The target was a NUDIX hydrolase from Actinomycetes, possibly a single domain of the full protein. Its binding site comprised a β-strand, the loops at either end and an adjoining hydrophobic patch.

Target sequence: MNREKIHQAKNFALYSESFSTPKSGEIRKISYVDQPGVAIAVPILQDGSIMLVEQWRPLIGQTLLECPGGKVEKGETPEMGLRRELSEEVGLRPATLRPLGHFYSSVGASTERIHCFVATDFSSADRSVKDKERITLKKFKEAELLDILRTTILPDGKTQIALTSYFSSKGI

Starting sequence of the 74-residue minibinder: MEIYVPGNDDDDGVLLTLTFEDLETGNKFTVEVRKDPEDPDAIVAVIVSANDVEYAKKMLREIYGEDVKIVEVR

Structure prediction before any mutation:
């Protein structure tokens, strides 16, 4: 299949590509965004409480409650990228990362794959935290988050999926 | 004049300003995370405000490790 780059932006590239359909062999031309992978954490304290961050999202003009994390850079595994992003974003250094799996955020339009982990056993942060970051961490009991997840959908879909996956892994 | 902050280098060495909220208990604190002048790979957590300082210290040790240096400003 020939992949044509339509546009290169700082954070993504737009491509056009033709695919054969399995049933008819019909050629479909699809435009899509090629994006790096993302890794996010469900950070858990020793008492079982879960920490989420508040993230300003300029495209929707809102601050959202999110699992912390970020983009996986070239040459990184998802775990390496997550450890770097946790350190840079919130100064967190989990000793243990347990994978929950991955999913595609918008598979009809983007290559973005989101990897989810449970993060535990935190230690001293290194000095890779970015200057002048202001963050808010909110601590929740599991029961509080379960109530939210049962009564509504979080606006940040990857956070919804990671939390739901975490609770399912515990049989709740 | 454009943005000028003369002699205000108190955020020099500030890596992060963290606000922590425990929604169960209502405990809340703000900390400046700075590099440790004695250990370039370590941090110092400076408590700027807290409604329960002992809670803040407990949480900072859970977040940043038991060996994190904690300093109170208030």
């Amino acid at each position: 299949m020939n992949r044509e780059k339509i546009h290169q932006a700082k954070n993504f590239a737009l491509y056009s590509e033709s695919f054969s359909t399995p049933k008819s062999g019909e050629i479909r031309k699809i435009s899509y965004v090629d994006q790096p992978g993302v890794a996010i954490a469900v950070p858990i304290l020793q008492d079982g409480s879960i920490m989420l961050v508040e993230q300003w999202r300029p495209l929707i003009g809102q601050t959202l409650l999110e699992c912390p994390g970020g983009k996986v850079e070239k040459g990184e595994t998802p775990e390496m990228g997550l450890r770097r992003e946790l350190s840079e974003e919130v100064g967190l250094r989990p000793a243990t990362l347990r994978p929950l799996g991955h999913f595609y955020s918008s598979v009809g339009a983007s290559t973005e794959r989101i990897h989810c982990f449970v993060a535990t056993d935190f230690s001293s942060a290194d000095r890779s935290v970015k200057d002048k970051e202001r963050i808010t961490l909110k601590k929740f009991k599991e029961a509080e988050l379960l109530d939210i997840l049962r009564t509504t959908i979080l606006p940040d879909g990857k956070t919804q999926i990671a939390l739901t996956s975490y609770f399912s892994s515990k049989g709740i | 004049m454009e943005i000028y902050v003369p002699g205000n280098d108190d955020d020099d060495g500030v890596l992060l300003t963290l606000t922590f909220e425990d929604l169960e208990t209502g405990n809340k604190f703000t900390v400046e995370v700075r590099k440790d002048p004695e250990d370039p790979d370590a941090i110092v957590a400076v408590i700027v405000s807290a409604n329960d300082v002992e809670y803040a210290k407990k949480m900072l040790r859970e977040i940043y490790g038991e060996d994190v240096k904690i300093v109170e400003v208030r």

All structures and binding effects were computational predictions, and none was measured experimentally.

In the starting design, Thr17, Thr19 and Glu21 of the binder's first strand and Leu23 of the following loop formed backbone hydrogen bonds along target Glu133 to Lys139. Binder Leu16, Leu18 and Phe20 covered nonpolar side chains, including target Ile135 and Leu137. Alongside them, Met59, Ile63 and Tyr64 of the binder's first helix met target Leu45, Met51 and Val90 to Leu92.

## Variant 1: L15I

By the model's reckoning, L15I bound about as well as the starting design, which remained the running best. In the binder's first strand, Leu15 had touched target Arg127 and Val129, whereas isoleucine reached only Val129. Binder Leu23 also gained contact with target Lys138. The Arg127 contact therefore appeared dispensable.

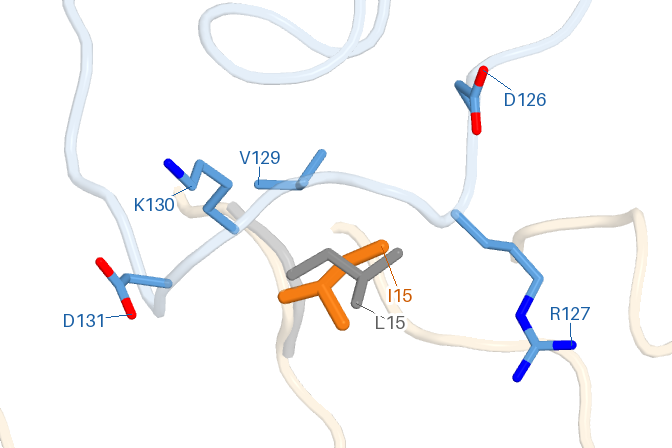
L15I near target Arg127 and Val129, with the old side chain in gray, the new one in orange and target residues in blue. Here and below, any dashes link polar atoms that lie close in one sampled model; the text follows the consensus of the predictions, so the two can differ.

## Variant 2: L18M and D22Y

With L18M and D22Y, the predicted grip on the target loosened sharply. In the binder's strand, Leu18 had rested against target Ile135 and Leu137, and Asp22 had formed a salt bridge with target Lys139. Neutral tyrosine could not supply that charge pairing, but the variant had no reliable placement, and neither substitution could be singled out.

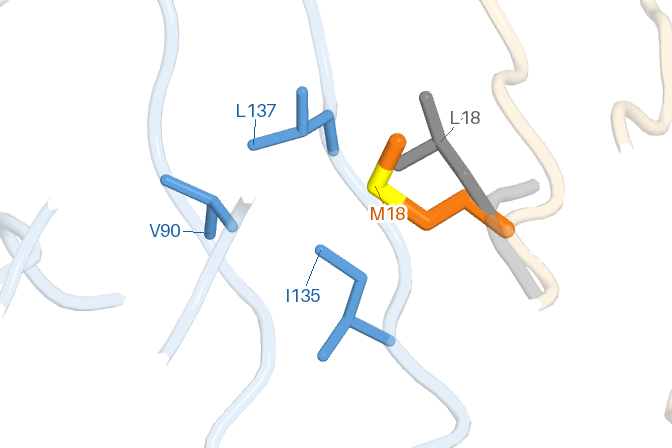
L18M overlaid on the earlier pose, near target Val90, Ile135 and Leu137.

## Variant 3: E24D

E24D rendered the binder stickier in the prediction and became the running best. The shorter loop residue still touched target Lys141, but lost its salt bridge to that lysine and a backbone hydrogen bond to target Glu144, whose like charge lay nearby. These apparently unfavorable changes did not explain the gain.

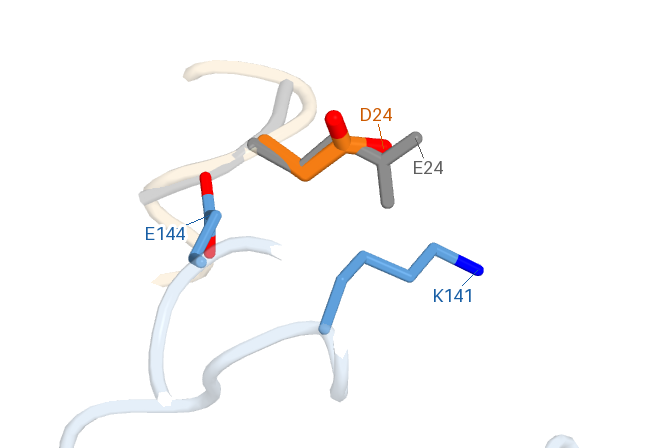
E24D beside target Lys141 and Glu144.

## Variant 4: D12I and E21F

D12I with E21F was predicted to bind far less potently than the running best. Binder loop residue Asp12 had only grazed target Lys132, while strand residue Glu21 had combined backbone pairing with a salt bridge to target Lys138. Replacing both acids with hydrophobic groups may have suited these lysines poorly, although the new complex was too uncertain to show this.

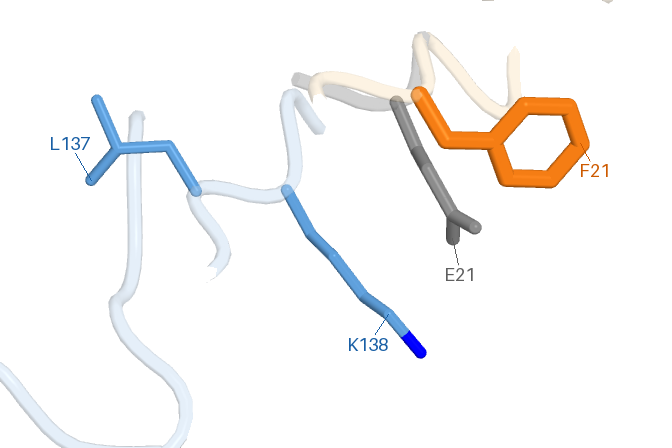
E21F overlaid on the earlier pose, near target Leu137 and Lys138.

## Variant 5: L16T and D24G

Adding L16T and D24G was expected to weaken binding. Binder strand residue Leu16 had contacted target Val90, Val129, Glu133 and Ile135. Threonine kept Val129 and hydrogen-bonded to the backbone of target Asp131 and Glu133, but no longer reached Val90 or Ile135. In the loop, Gly24 exchanged contact with target Lys141 for a backbone bond to Glu144. Binder Leu18 also left target Ile135, and Tyr64 lost its bond to target Ser124. Lost packing plausibly outweighed the new hydrogen bonds.

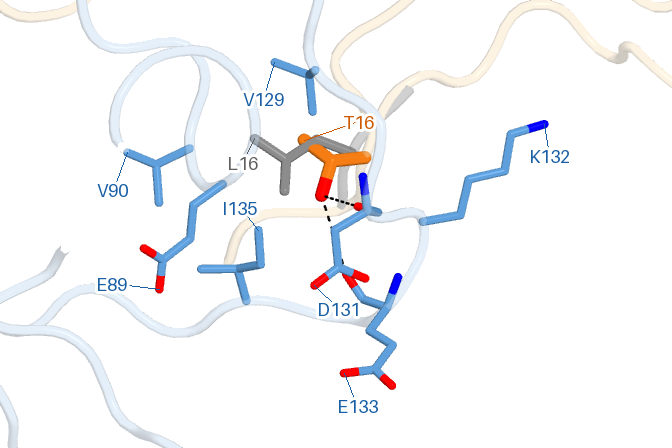
L16T among target Val90, Val129, Asp131, Glu133 and Ile135.

## Variant 6: D22Q and I63W

The variant carrying D22Q and I63W was computed to bind much more loosely than the running best. Glutamine removed the strand's charge partner for target Lys139, and tryptophan greatly enlarged a helix side chain that had fitted against target Met51 and Leu92. Lost attraction or crowding could have been responsible, but no dependable pose emerged to distinguish them.

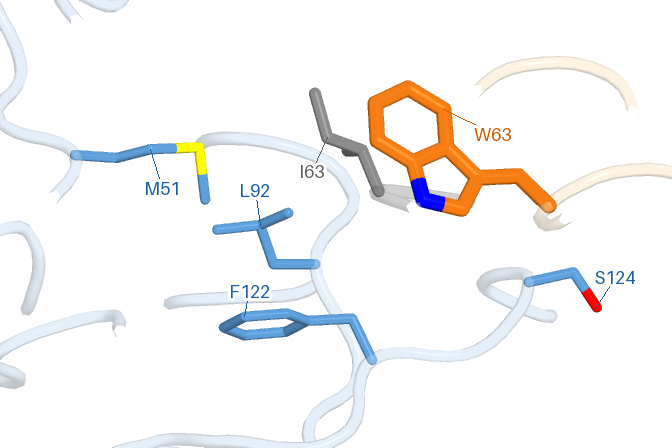
I63W overlaid on the earlier pose, near target Met51, Leu92, Phe122 and Ser124.

## Variant 7: L23M and I63M

The model rated L23M with I63M a stronger binder, and both were carried forward. In the loop, Met23 kept the backbone bond to target Lys139 and the contact with Phe140, while also lying against Lys138 and Lys139. In the helix, Met63 retained target Met51 and Leu92. Binder Asp22 lost its packing against target Lys139. Flexible, unbranched methionine may have followed the surface better, though neither substitution was tested alone.

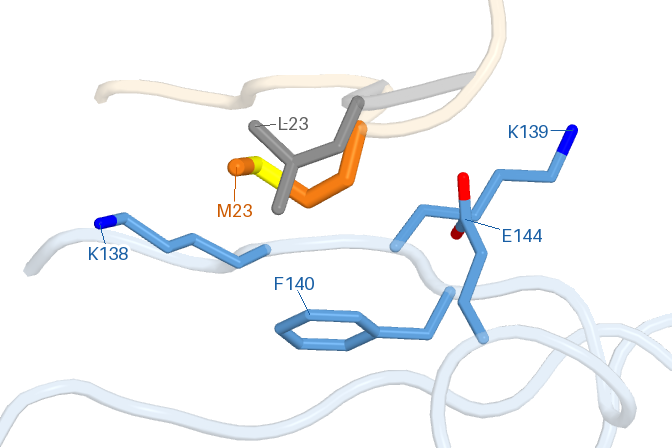
L23M beside target Lys138, Lys139, Phe140 and Glu144.

## Variant 8: Y64I and D67R

Y64I and D67R greatly loosened the modelled grip. Helix residue Tyr64 had hydrogen-bonded to the backbone of target Val90 and covered Gly91, whereas isoleucine made only a backbone bond to target Ser124. Loop position 67, previously without a steady partner, gained a salt bridge to target Asp126. The binder shifted, and its Leu16 and Leu18 lost target Val90 and Ile135, respectively, suggesting that tyrosine had helped to seat it.

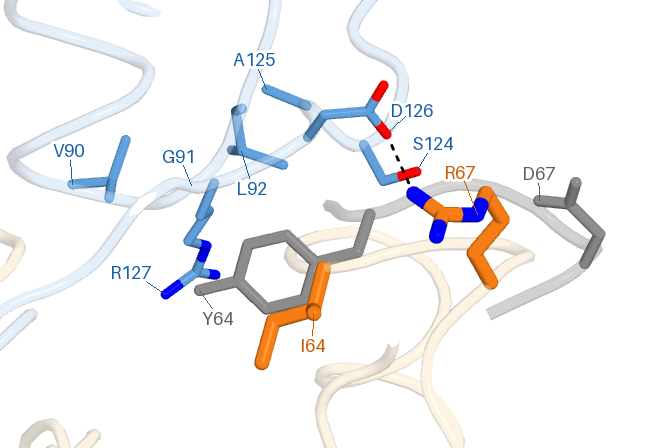
Y64I and D67R near target Val90, Gly91, Ser124 and Asp126.

## Variant 9: L16R

L16R left the binder far less sticky in the prediction. Arginine reached from the strand to target Val90, Gly91 and the backbone of Ser87, but abandoned Val129, Glu133 and Ile135. Binder Leu18 also lost target Leu137. A regained salt bridge between binder Glu21 and target Lys138 did not compensate. As with threonine, a polar replacement seemed to disrupt the hydrophobic cluster.

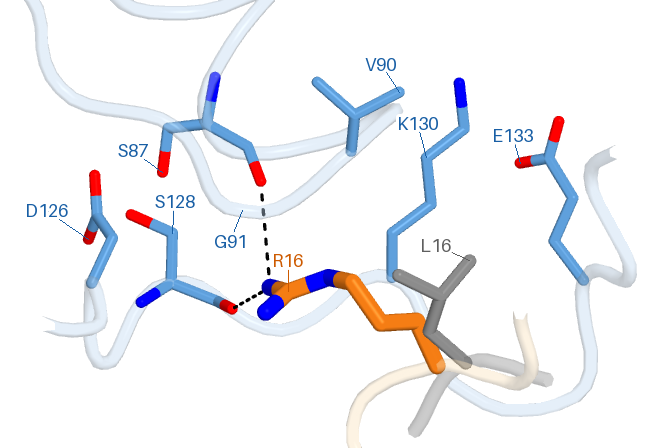
L16R near target Ser87, Val90, Gly91 and Glu133.

## Variant 10: G65N and D67F

G65N and D67F sharply reduced predicted binding potency. In the loop after the binder's helix, Gly65 had only brushed target Ser123 and Ser124, and Asp67 had no persistent partner. The variant could not be placed reliably, and the earlier contacts did not explain the loss. The turn may have needed glycine's backbone freedom or tolerated an exposed phenylalanine poorly.

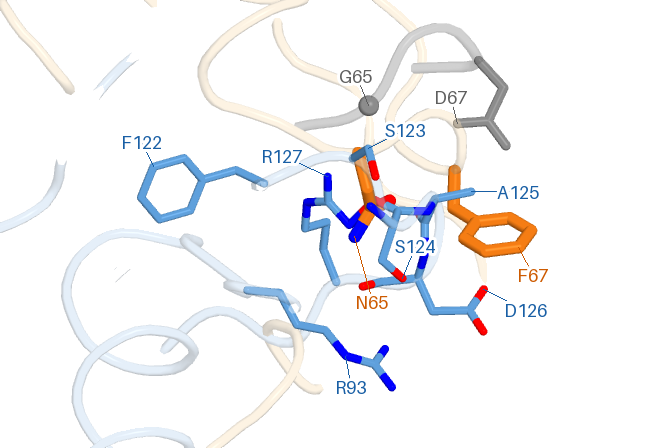
G65N and D67F overlaid on the earlier pose, near target Arg93 and Phe122 to Arg127.

## Variant 11: E21S

Adding E21S was expected to make binding much weaker. Serine preserved the strand's backbone bonds to target Leu137 and Lys139, so the contacts offered no direct explanation. Glutamate had paired with target Lys138 in some other models, and its negative charge may have helped even without a steady salt bridge.

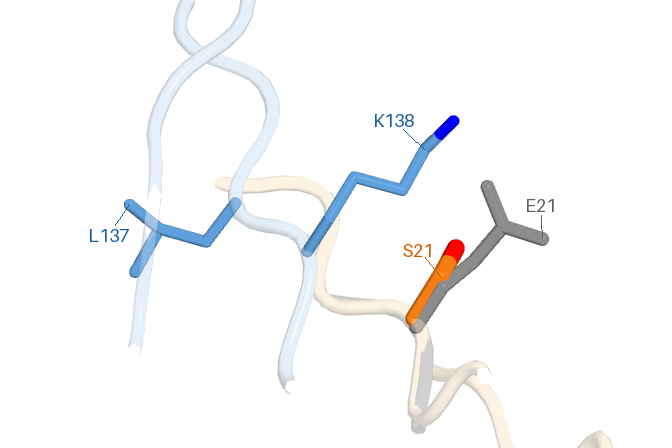
E21S beside target Leu137 and Lys138.

## Variant 12: E62H

The E62H variant was modelled as a far looser binder than the running best. Helix residue Glu62 had lain against target Leu45 and Gln46 and hydrogen-bonded to the latter's backbone. Histidine only skimmed target Gln46 and Phe122. The binder moved, separating its Met63 from target Met51 and breaking the backbone bond between its Leu15 and target Lys132. Glu62 thus appeared to help position the helix.

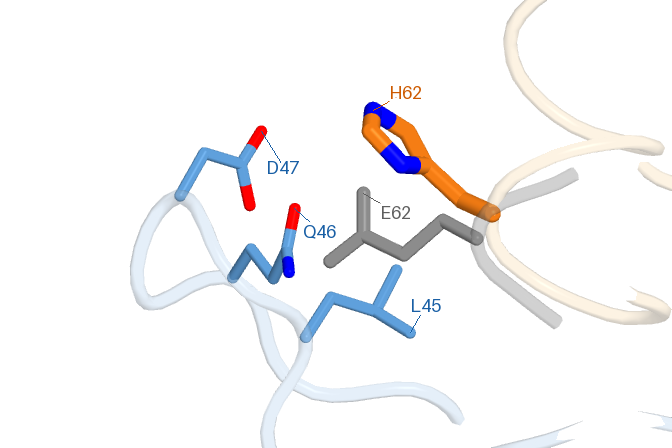
E62H near target Leu45, Gln46 and Asp47.

## Variant 13: L18I and T19D

By the model's estimate, L18I with T19D bound more strongly, and the variant became the running best. In the strand, Ile18 retained target Ile135 and Leu137. Asp19 kept the backbone pairing and exchanged threonine's contact with target Thr136 for a salt bridge to Arg134. Binder Met59 gained target Lys139, while Leu15 lost its backbone bond to target Lys132. The new charge pair was a plausible contributor, but was not tested separately.

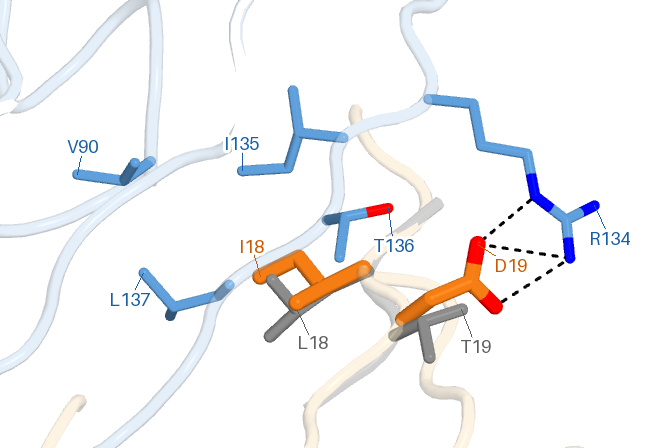
L18I and T19D near target Val90 and Arg134 to Leu137.

## Variant 14: D11E

With D11E, the predicted grip neither tightened nor loosened appreciably, and the running best was retained. Neither aspartate nor glutamate at this binder loop position held a steady target contact, so lengthening the side chain while keeping its charge probably mattered little.

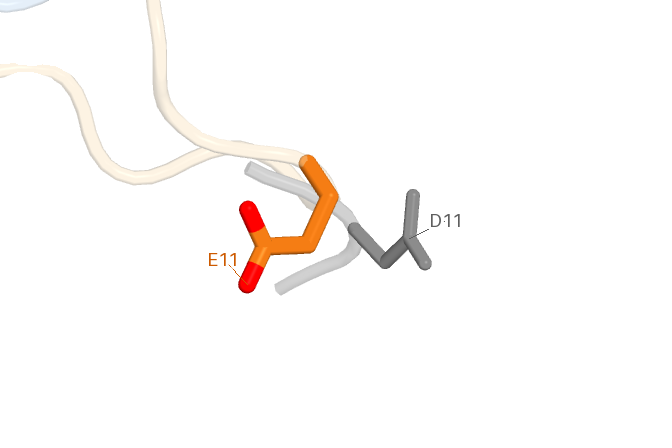
D11E, with no target residue close enough to be drawn.

## Variant 15: D11E and V68I

D11E with V68I left the modelled binder about as sticky as before, and neither was kept. Both binder loop positions lacked lasting target contacts before and after these conservative substitutions. A new contact between binder Ile43 and target Ala125 brought no evident benefit.

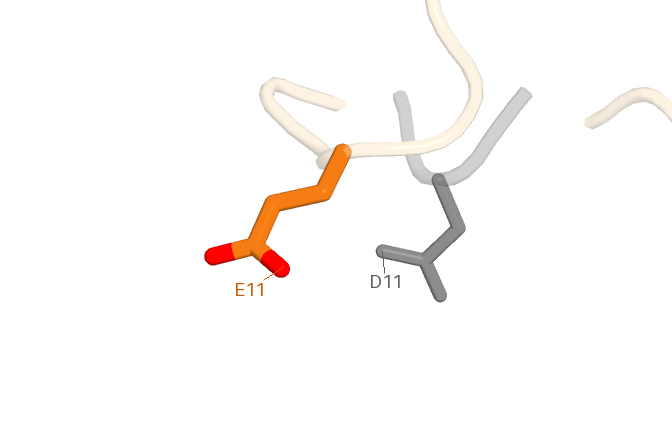
D11E in this variant, with no target residue near enough to show.

## Variant 16: D11E and D39N

D11E with D39N was predicted to be about as potent as the running best, which stayed unchanged. Neither binder loop position engaged the target steadily in either form, which probably explained why removing the charge at position 39 was tolerated.

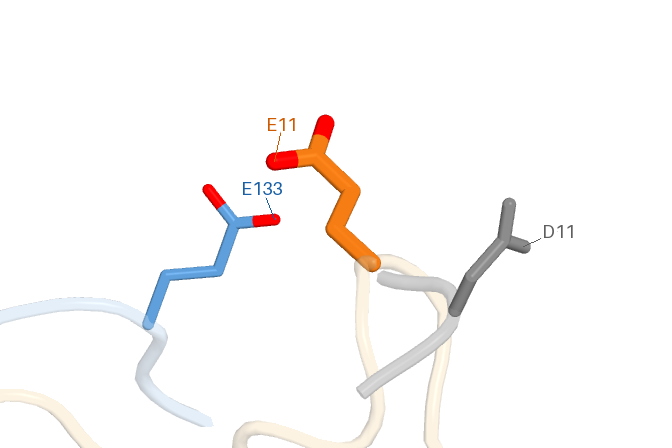
D11E near target Glu133, with the old binder overlaid on the new pose.

## Variant 17: M63N and Y64H

Adding M63N and Y64H was expected to weaken binding greatly. In the helix, Met63 had nestled against target Met51, Leu92 and Leu137, while Tyr64 had engaged target Val90, Gly91 and Ser124. No trustworthy pose was obtained. Asparagine probably suited the nonpolar patch poorly, and histidine lacked tyrosine's reach, but their separate effects were unresolved.

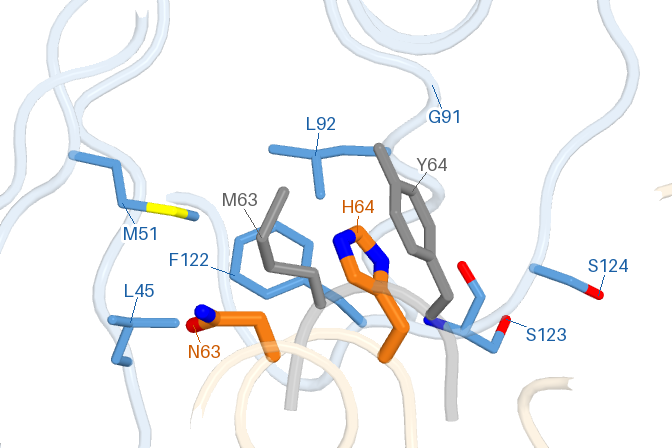
M63N and Y64H overlaid on the earlier pose, near target Met51, Gly91, Leu92 and Ser124.

## Variant 18: D19K and D41E

The variant with D19K and D41E was computed to bind more loosely and was not kept. Lys19 preserved the strand pairing and touched target Thr136, but lost the salt bridge to Arg134. Binder loop position 41 traded a marginal contact with target Asp126 for one with Arg127, and binder Leu15 gained a backbone bond to target Glu133. Charge reversal beside Arg134 seemed the likelier cause, though it was not isolated.

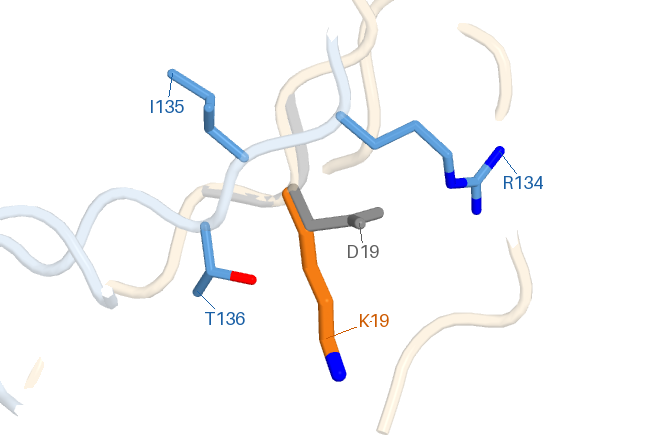
D19K beside target Arg134, Ile135 and Thr136.

## Final design and the target's preferences

Variant 13 was the best design overall. It carried L18I, T19D, L23M, E24D and I63M, had a confidently modelled interface, and was predicted to bind far better than the starting design.

Final sequence: MEIYVPGNDDDDGVLLTIDFEDMDTGNKFTVEVRKDPEDPDAIVAVIVSANDVEYAKKMLREMYGEDVKIVEVR

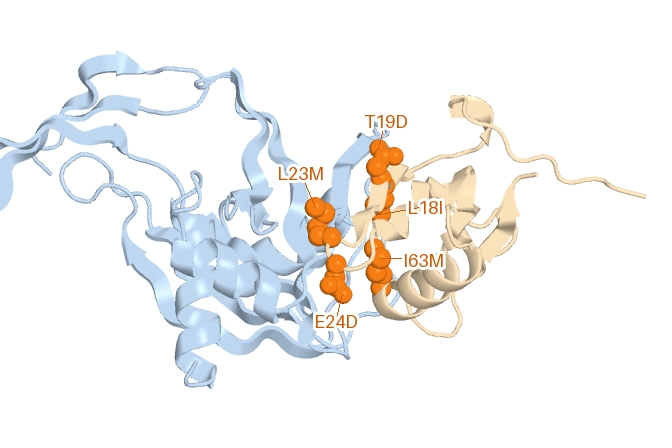
The final complex, with the target in pale blue, the binder in pale orange and side chains that differ from the start as orange spheres.

The predictions favored a binder strand paired with target Glu133 to Lys139 and carrying two kinds of side chain. Hydrophobic residues at binder positions 16, 18 and 20 covered target Val90, Ile135 and Leu137, while acids at 19, 21 and 22 complemented target Arg134, Lys138 and Lys139. In the following loop, the best design placed methionine at 23 against target Phe140 and aspartate at 24 beside target Lys141.

On the binder's helix, the predictions favored glutamate at 62, a medium-sized nonpolar residue such as methionine at 63 against target Met51 and Leu92, and tyrosine at 64 reaching the backbone of target Val90.

They most directly disfavored arginine at binder position 16, serine at 21 and histidine at 62. Paired substitutions also argued, less certainly, against a positive charge at 19, loss of the acid at 22, very bulky or polar residues at 63, and replacement of Tyr64 or the Gly65 and Asp67 beyond it. Conservative changes away from the interface made little difference, and new polar contacts did not rescue predicted binding when the central hydrophobic packing was disrupted.